Biochemist: The target is a bacterial YfiR family protein. What does its site look like, starting from these sequences?

Target: MRAAFVLNFLKFAEWPTATPADSASALIIAALGTDAQSAALQAGLDGKEIQGRRITVRVFQDAEQWRREGKGCQALFITPSAAETWAELRAEIAGQPVLTICESPGFCEQGGMINLYEDDHRIRFEANPAAADQAGLKLRSTLLTLATIVKTKGGK

Starting minibinder, 64 residues: NDEDDEERARLQREIFDEFYDQFQALLRAARAAGDTRLAAYIDERFEDSLIRLLDIFDRIERAQ

Co-folded model of the target and the binder:
């Protein structure tokens, strides 16, 4: 069920049109961490298509491997085991239109864009639309209607 | 107006929650029965249906 939410995050996020990002471009999701969440995301999304763009899920052991091999992604999925590296990653991708997704409490307060959590036996998510806007991404209102809206704590 | 937009959003969240709960119940039942083929099919149907539900919400919102 989580992969279905991520698929819709990709569908209802709008990247800048600096590349004419028509059907020829892949949507590359970089998954940081080799745990079950990354494998499930890859199994659920790899090879699927959204609005004429094919999704490619690439799994990286850690942020260091991603720095070497994974730059140029449209989305960054950070597993709980990699969540502690977010502060460094945030600074490294600042201003780049990379959709950031995690499953760790406080992610959106630290400038992350989307955070999955469970509440009342349901999958829920937080969204930080200001963080997305600062990266040049738009989260469509349809998505935000279902989100808990969060702001970056102590800043922009 | 803003009050109508807020009521629509509330109703959409209620519809979404009911939709989610029904698929979750189906998936849990299939898994409890050990029917992995049915569980995989339900999971696939959830994904496809969620996309369509959100497309419908988006179209309604744009028509306003």
């Amino acid at each position: 069920m989580r992969a279905a939410f991520v698929l819709n995050f990709l569908k209802f996020a709008e990247w800048p049109t600096a590349t004419p990002a028509d059907s020829a471009s892949a949507l590359i999701i970089a998954a940081l961490g080799t745990d079950a969440q990354s494998a499930a995301l890859q199994a659920g999304l790899d090879g699927k298509e959204i609005q004429g763009r094919r999704i490619t899920v690439r799994v990286f052991q850690d942020a260091e491997q991603w720095r070497r091999e994974g730059k140029g992604c449209q989305a960054l999925f950070i597993t709980p085991s990699a969540a502690e590296t977010w502060a460094e990653l945030r600074a490294e991708i600042a201003g780049q239109p990379v959709l950031t997704i995690c499953e760790s409490p406080g992610f959106c307060e630290q400038g992350g864009m989307i955070n999955l959590y469970e509440d009342d036996h349901r999958i829920r998510f937080e969204a930080n639309p200001a963080a997305a806007d600062q990266a040049g991404l738009k989260l469509r209102s349809t998505l935000l209607t279902l989100a808990t809206i969060v702001k970056t704590k102590g800043g922009k | 107006n803003d009050e109508d937009d807020e009521e629509r959003a509330r109703l959409q969240r209620e519809i979404f929650d009911e939709f989610y709960d029904q698929f979750q119940a189906l998936l849990r039942a299939a898994r409890a029965a050990g029917d992995t083929r049915l569980a995989a099919y339900i999971d696939e149907r959830f994904e496809d249906s969620l996309i369509r539900l959100l497309d419908i919400f988006d179209r309604i919102e744009r028509a306003q």

Structural biologist: Two binder helices cover a largely helical site, where the target's hydrophobic Met1, Phe5, Phe12 and Leu146 lie among its basic Lys11, Lys48, Arg122, Arg124 and Arg140. Every structure and effect on binding here is computed, not measured.

Biochemist: What comes of threonine in place of Ala9, tryptophan in place of Asp17 and tyrosine in place of Glu47?

Structural biologist: Predicted affinity falls sharply. Asp17 and Glu47 originally form salt bridges with the target's Arg124 and Lys48. Bulky rings may fit poorly there, but the candidate cannot be placed reliably enough to tell.

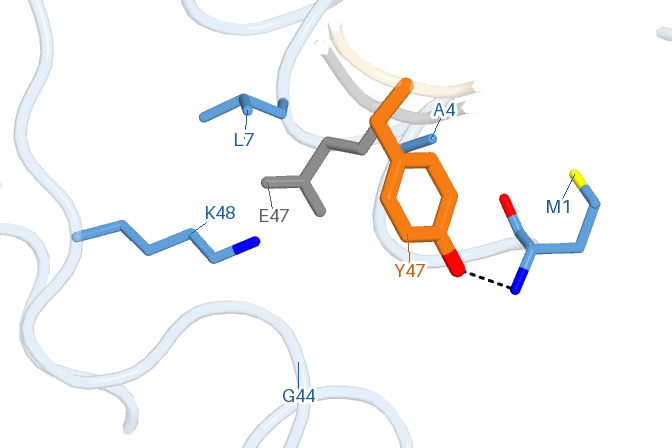
Tyrosine (orange) in place of Glu47 (gray), with target Ala4, Leu7 and Lys48 (blue). In every panel, a dashed line is a polar contact in that particular model; the text follows the consensus of the predictions, so the two can differ.

Biochemist: And asparagine in place of Glu44?

Structural biologist: It is predicted to be neutral. Neither side chain at this second-helix position keeps a lasting contact with the target.

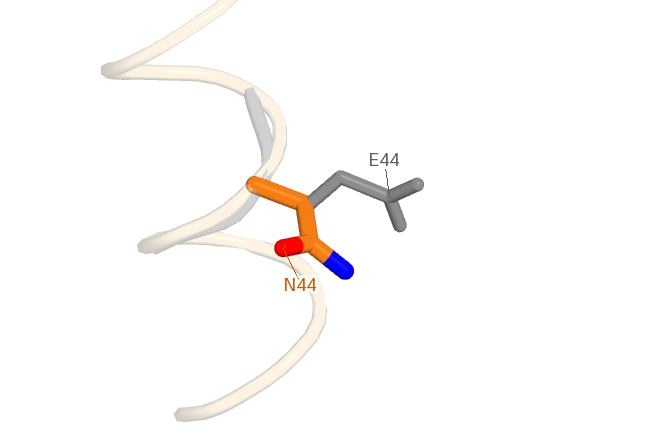
Asparagine in place of Glu44, with no target residue near enough to draw.

Biochemist: What about serine in place of Asp21, glycine in place of Arg28 and aspartate in place of Glu47?

Structural biologist: Together they are predicted to be harmless. Position 21 trades a salt bridge with target Arg122 for a hydrogen bond, and Arg28 hardly participates anyway. Bridges to target Lys48 and Arg124 also disappear, perhaps offset by new contacts from the binder's Gln24 and Leu50.

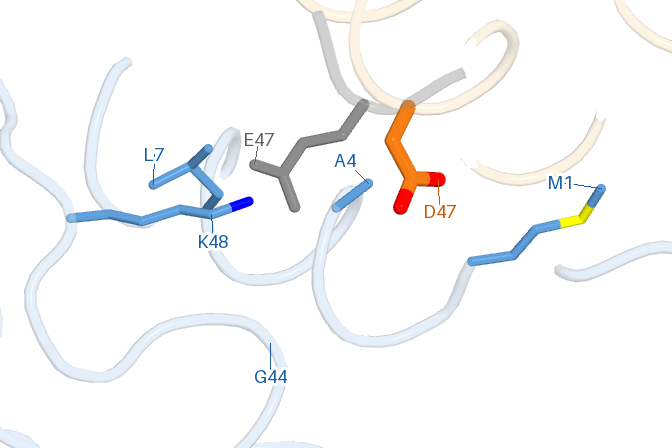
Aspartate in place of Glu47, with target Ala4, Leu7 and Lys48.

Biochemist: Histidine in place of Phe23, isoleucine in place of Leu50 and aspartate in place of Phe57?

Structural biologist: That ranks far lower, with no dependable bound arrangement. Leu50 normally rests against target Ala4 and Asn8. Both phenylalanines only graze the target, so polar replacements might instead disturb the binder's own packing.

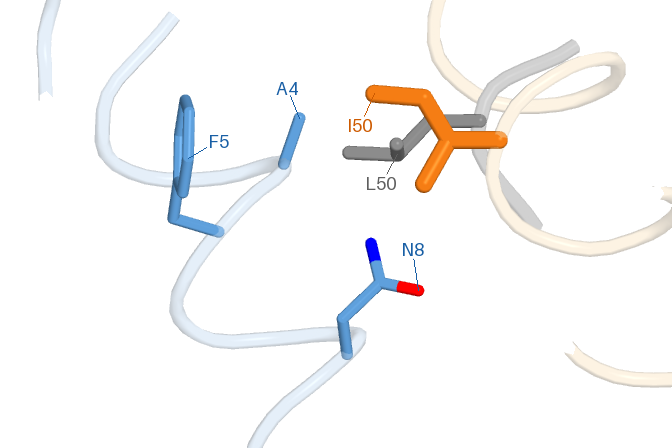
Isoleucine in place of Leu50, with target Ala4, Phe5 and Asn8.

Biochemist: How does lysine in place of Gln24 fare?

Structural biologist: It ranks about level. This first-helix lysine still meets target Met1 and adds a salt bridge to Glu118 and a hydrogen bond to the His121 backbone, without evident benefit.

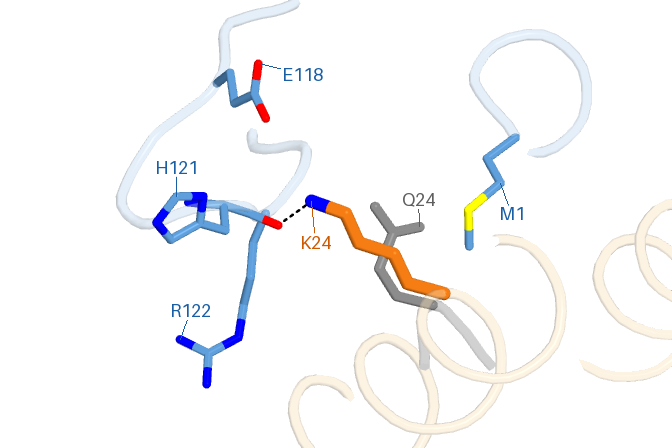
Lysine in place of Gln24, with target Met1, Glu118 and His121.

Biochemist: Consider valine in place of Tyr20, phenylalanine in place of Gln24, tyrosine in place of Phe46 and isoleucine in place of Asp58.

Structural biologist: The set is predicted to be strongly deleterious, and its placement is uncertain. Valine may underfill Tyr20's space by target Phe5 and Ile123, and isoleucine cannot reproduce Asp58's polar bonds to target Arg140 and Thr142. Neither explanation is tested alone.

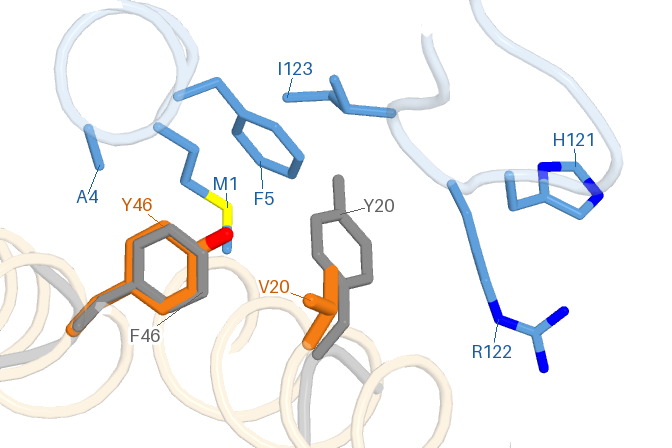
Valine in place of Tyr20 and tyrosine in place of Phe46, overlaid on the earlier pose, with target Met1, Phe5 and Ile123.

Biochemist: Threonine in place of Asp17, isoleucine in place of Leu50 and valine in place of Phe57?

Structural biologist: Predicted affinity drops steeply, and no convincing complex emerges. The charge facing target Arg124 is gone, and all three newcomers branch at the beta carbon, which may strain the helices.

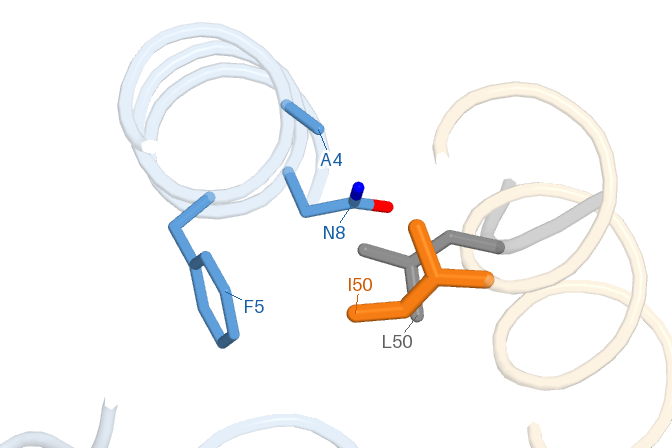
Isoleucine in place of Leu50, beside target Ala4, Phe5 and Asn8.

Biochemist: What of valine in place of Arg13, leucine in place of Phe23 and asparagine in place of Arg62?

Structural biologist: They are predicted to be very harmful, leaving the binder's position unresolved. Arg13 hydrogen-bonds to the backbone of target Thr145 and lies against Leu146. Losing that reach may outweigh any relief of repulsion between Arg62 and target Arg140.

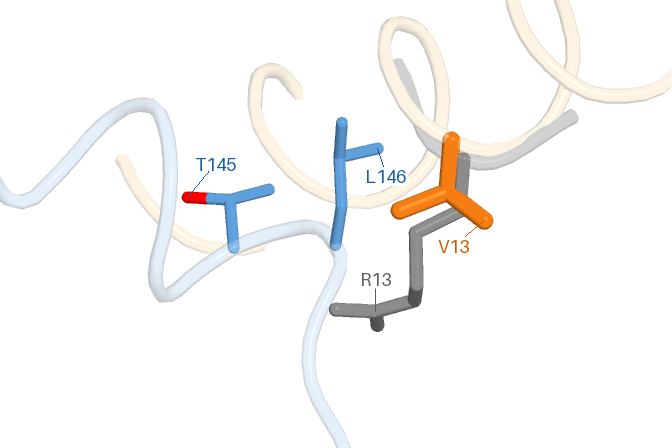
Valine in place of Arg13, with target Thr145 and Leu146.

Biochemist: And phenylalanine in place of Tyr20?

Structural biologist: It ranks higher and replaces the starting design as the current lead. This first-helix ring still nestles against target Met1, Phe5, Arg122 and Ile123, but loses the hydrogen bond to Ile123's backbone. Perhaps that bond does not repay the cost of burying a hydroxyl.

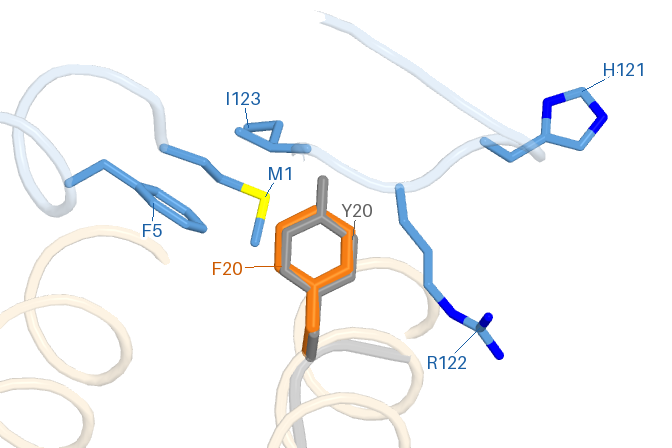
Phenylalanine in place of Tyr20, with target Met1, Phe5, Arg122 and Ile123.

Biochemist: Tyrosine in place of Asp21, aspartate in place of Glu47 and asparagine in place of Ile51?

Structural biologist: Predicted affinity falls. Salt bridges to target Arg122 and Lys48 vanish, and position 51 exchanges packing against target Leu7 for a hydrogen bond to Asn8. Since Asp47 is tolerated in an earlier combination, the other changes seem likelier causes.

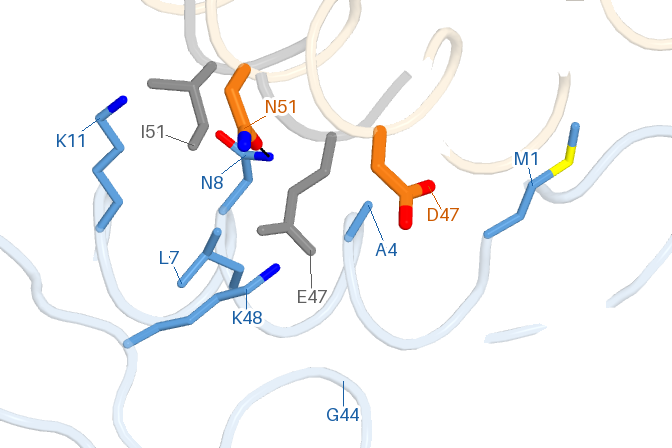
Aspartate in place of Glu47 and asparagine in place of Ile51, with target Leu7, Asn8 and Lys48.

Biochemist: What does alanine in place of Phe20 do?

Structural biologist: It is predicted to be deleterious. The methyl group only brushes target Met1 and no longer reaches Phe5, Arg122 or Ile123, suggesting that the ring's bulk matters.

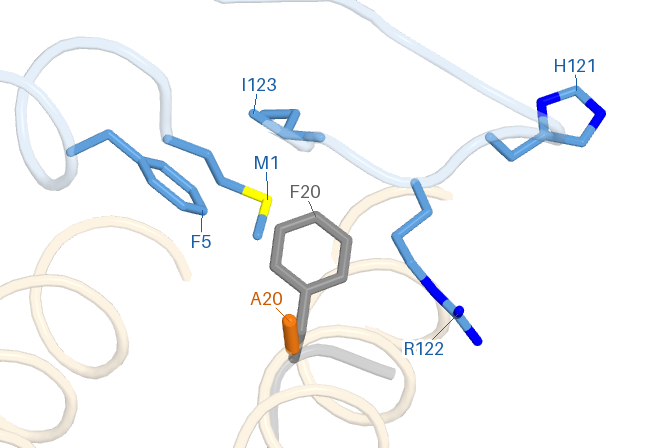
Alanine in place of Phe20, with target Met1, Phe5 and Ile123.

Biochemist: Take leucine in place of Phe19, asparagine in place of Glu44, tyrosine in place of Phe46 and serine in place of Leu50.

Structural biologist: The combination is predicted to be beneficial, and all four enter the current lead. On the second helix, Ser50 hydrogen-bonds to target Asn8 where leucine merely packs, plausibly a better match for an amide. Tyr46 preserves the ring contacts with target Met1, Ala4 and Phe5, while Leu19 and Asn44 make little or no contact. No single change can take the credit.

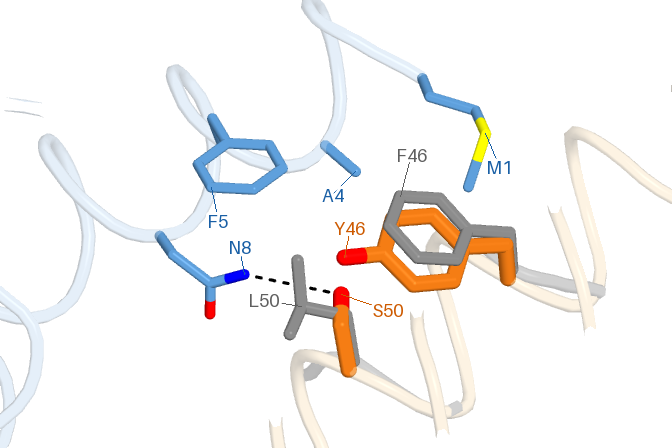
Tyrosine in place of Phe46 and serine in place of Leu50, with target Met1, Ala4, Phe5 and Asn8.

Biochemist: Phenylalanine in place of Leu54?

Structural biologist: This ranks lower. Leucine, on the second helix, fits among target Asn8, Phe12, Thr142 and Leu146. The ring swaps Thr142 for Leu143, and binder Arg13 loses its packing against target Thr145, so the extra bulk may unsettle the fit.

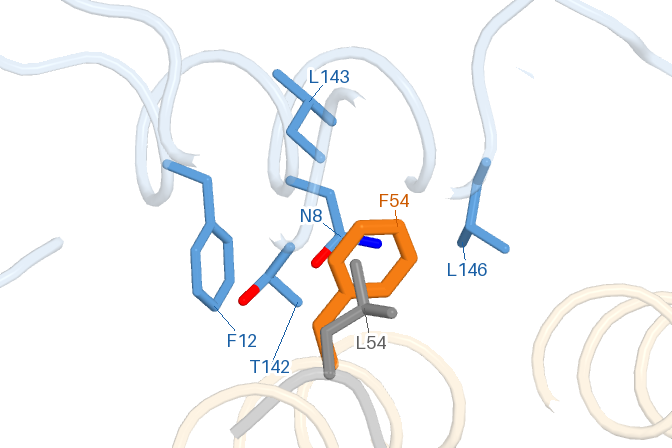
Phenylalanine in place of Leu54, with target Phe12, Thr142, Leu143 and Leu146.

Biochemist: How about leucine in place of Gln12, lysine in place of Gln24 and arginine in place of Tyr41?

Structural biologist: Predicted affinity holds steady, so the current lead stays. Leu12 gains packing against target Thr145 and Leu146 as Arg13 loses it, possibly an even trade. Lys24 repeats glutamine's contacts, and position 41 stays off the interface.

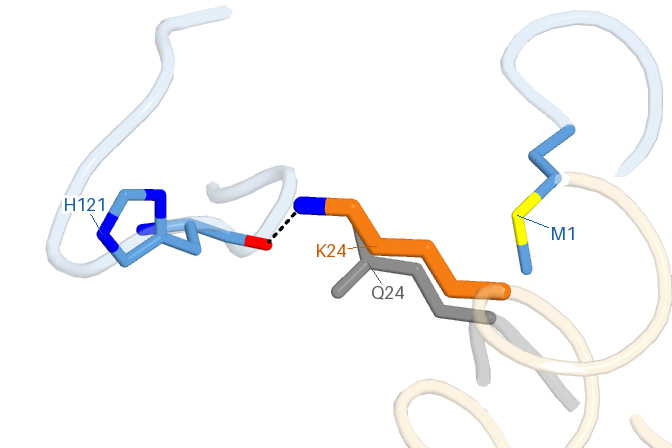
Lysine in place of Gln24, with target Met1 and His121.

Biochemist: Lysine in place of Arg13, tryptophan in place of Phe16, lysine in place of Phe20 and arginine in place of Tyr46?

Structural biologist: That candidate ranks far below the current lead and has no trustworthy placement. All three original rings touch target Phe5. Putting positive charges on that hydrophobic patch, near the target's arginines, is probably costly.

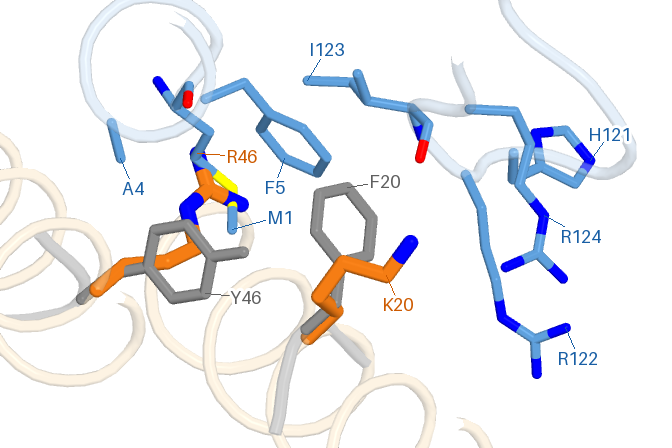
Arginine in place of Tyr46 and lysine in place of Phe20, overlaid on the earlier pose, with target Met1, Phe5 and Arg122.

Biochemist: And glutamate in place of Arg13, glutamate in place of Asp17, phenylalanine in place of Tyr46 and isoleucine in place of Leu54?

Structural biologist: These are predicted to be severely harmful, with no reliable structure to show why. Phe46 is tolerated in earlier designs, so suspicion falls on disturbing Arg13's bond to target Thr145, Asp17's bridges to target Arg122 and Arg124, or Leu54's fit.

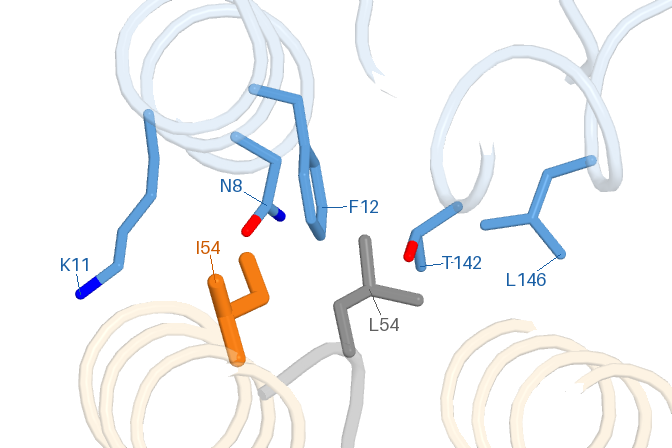
Isoleucine in place of Leu54, with target Asn8, Phe12, Thr142 and Leu146.

Biochemist: What about leucine in place of Ile15, isoleucine in place of Glu47 and alanine in place of Ile51?

Structural biologist: Predicted affinity rises, and all three are kept. Ile47 gives up a salt bridge and the contact with target Leu7, but lies against Ala3, Ala4, Gly44 and Lys48, a surface that may prefer a nonpolar partner. The binder's Asn44 and Asp48 now bond to that lysine. Ala51 retains only target Lys11, and position 15 makes no stable contact. Their separate contributions are unknown.

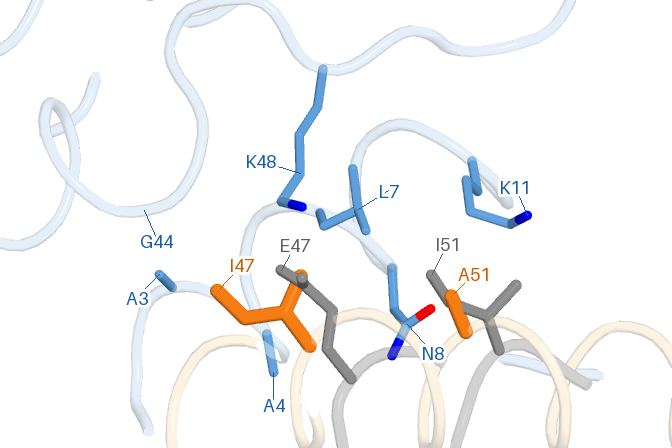
Isoleucine in place of Glu47 and alanine in place of Ile51, with target Ala3, Ala4, Lys11, Gly44 and Lys48.

Biochemist: Which design comes out best overall?

Structural biologist: That candidate, which ranks far above the start. It carries Leu15, Leu19, Phe20, Asn44, Tyr46, Ile47, Ser50 and Ala51.

Final sequence: NDEDDEERARLQRELFDELFDQFQALLRAARAAGDTRLAAYIDNRYIDSSARLLDIFDRIERAQ

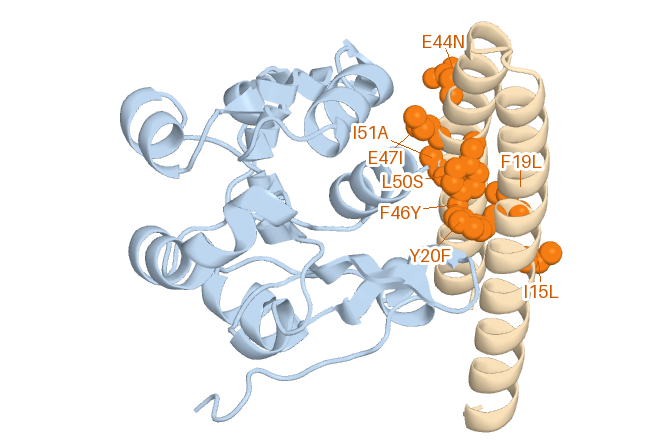
The final complex, with the target pale blue, the binder pale orange and side chains that differ from the start as orange spheres.

Biochemist: So what does this target want from a binder?

Structural biologist: The predictions favor a hydrophobic center: rings at binder positions 16, 20 and 46 around target Phe5, and leucine at 54 against target Phe12. Phe20 and Leu54 have the clearest support, from single changes. Nonpolar Ile47 and small, polar Ser50 are favored only as parts of combinations.

Around that center, the best designs keep Arg13 on the backbone of target Thr145, and aspartates at 17, 21, 55 and 58 facing the target's Arg122, Arg124, Lys11 and Arg140, though an extra salt bridge need not help. The predictions argue against shrinking position 20 or enlarging 54 and, less certainly, against charging the central ring positions or replacing Arg13, Asp17, Phe23 or Phe57.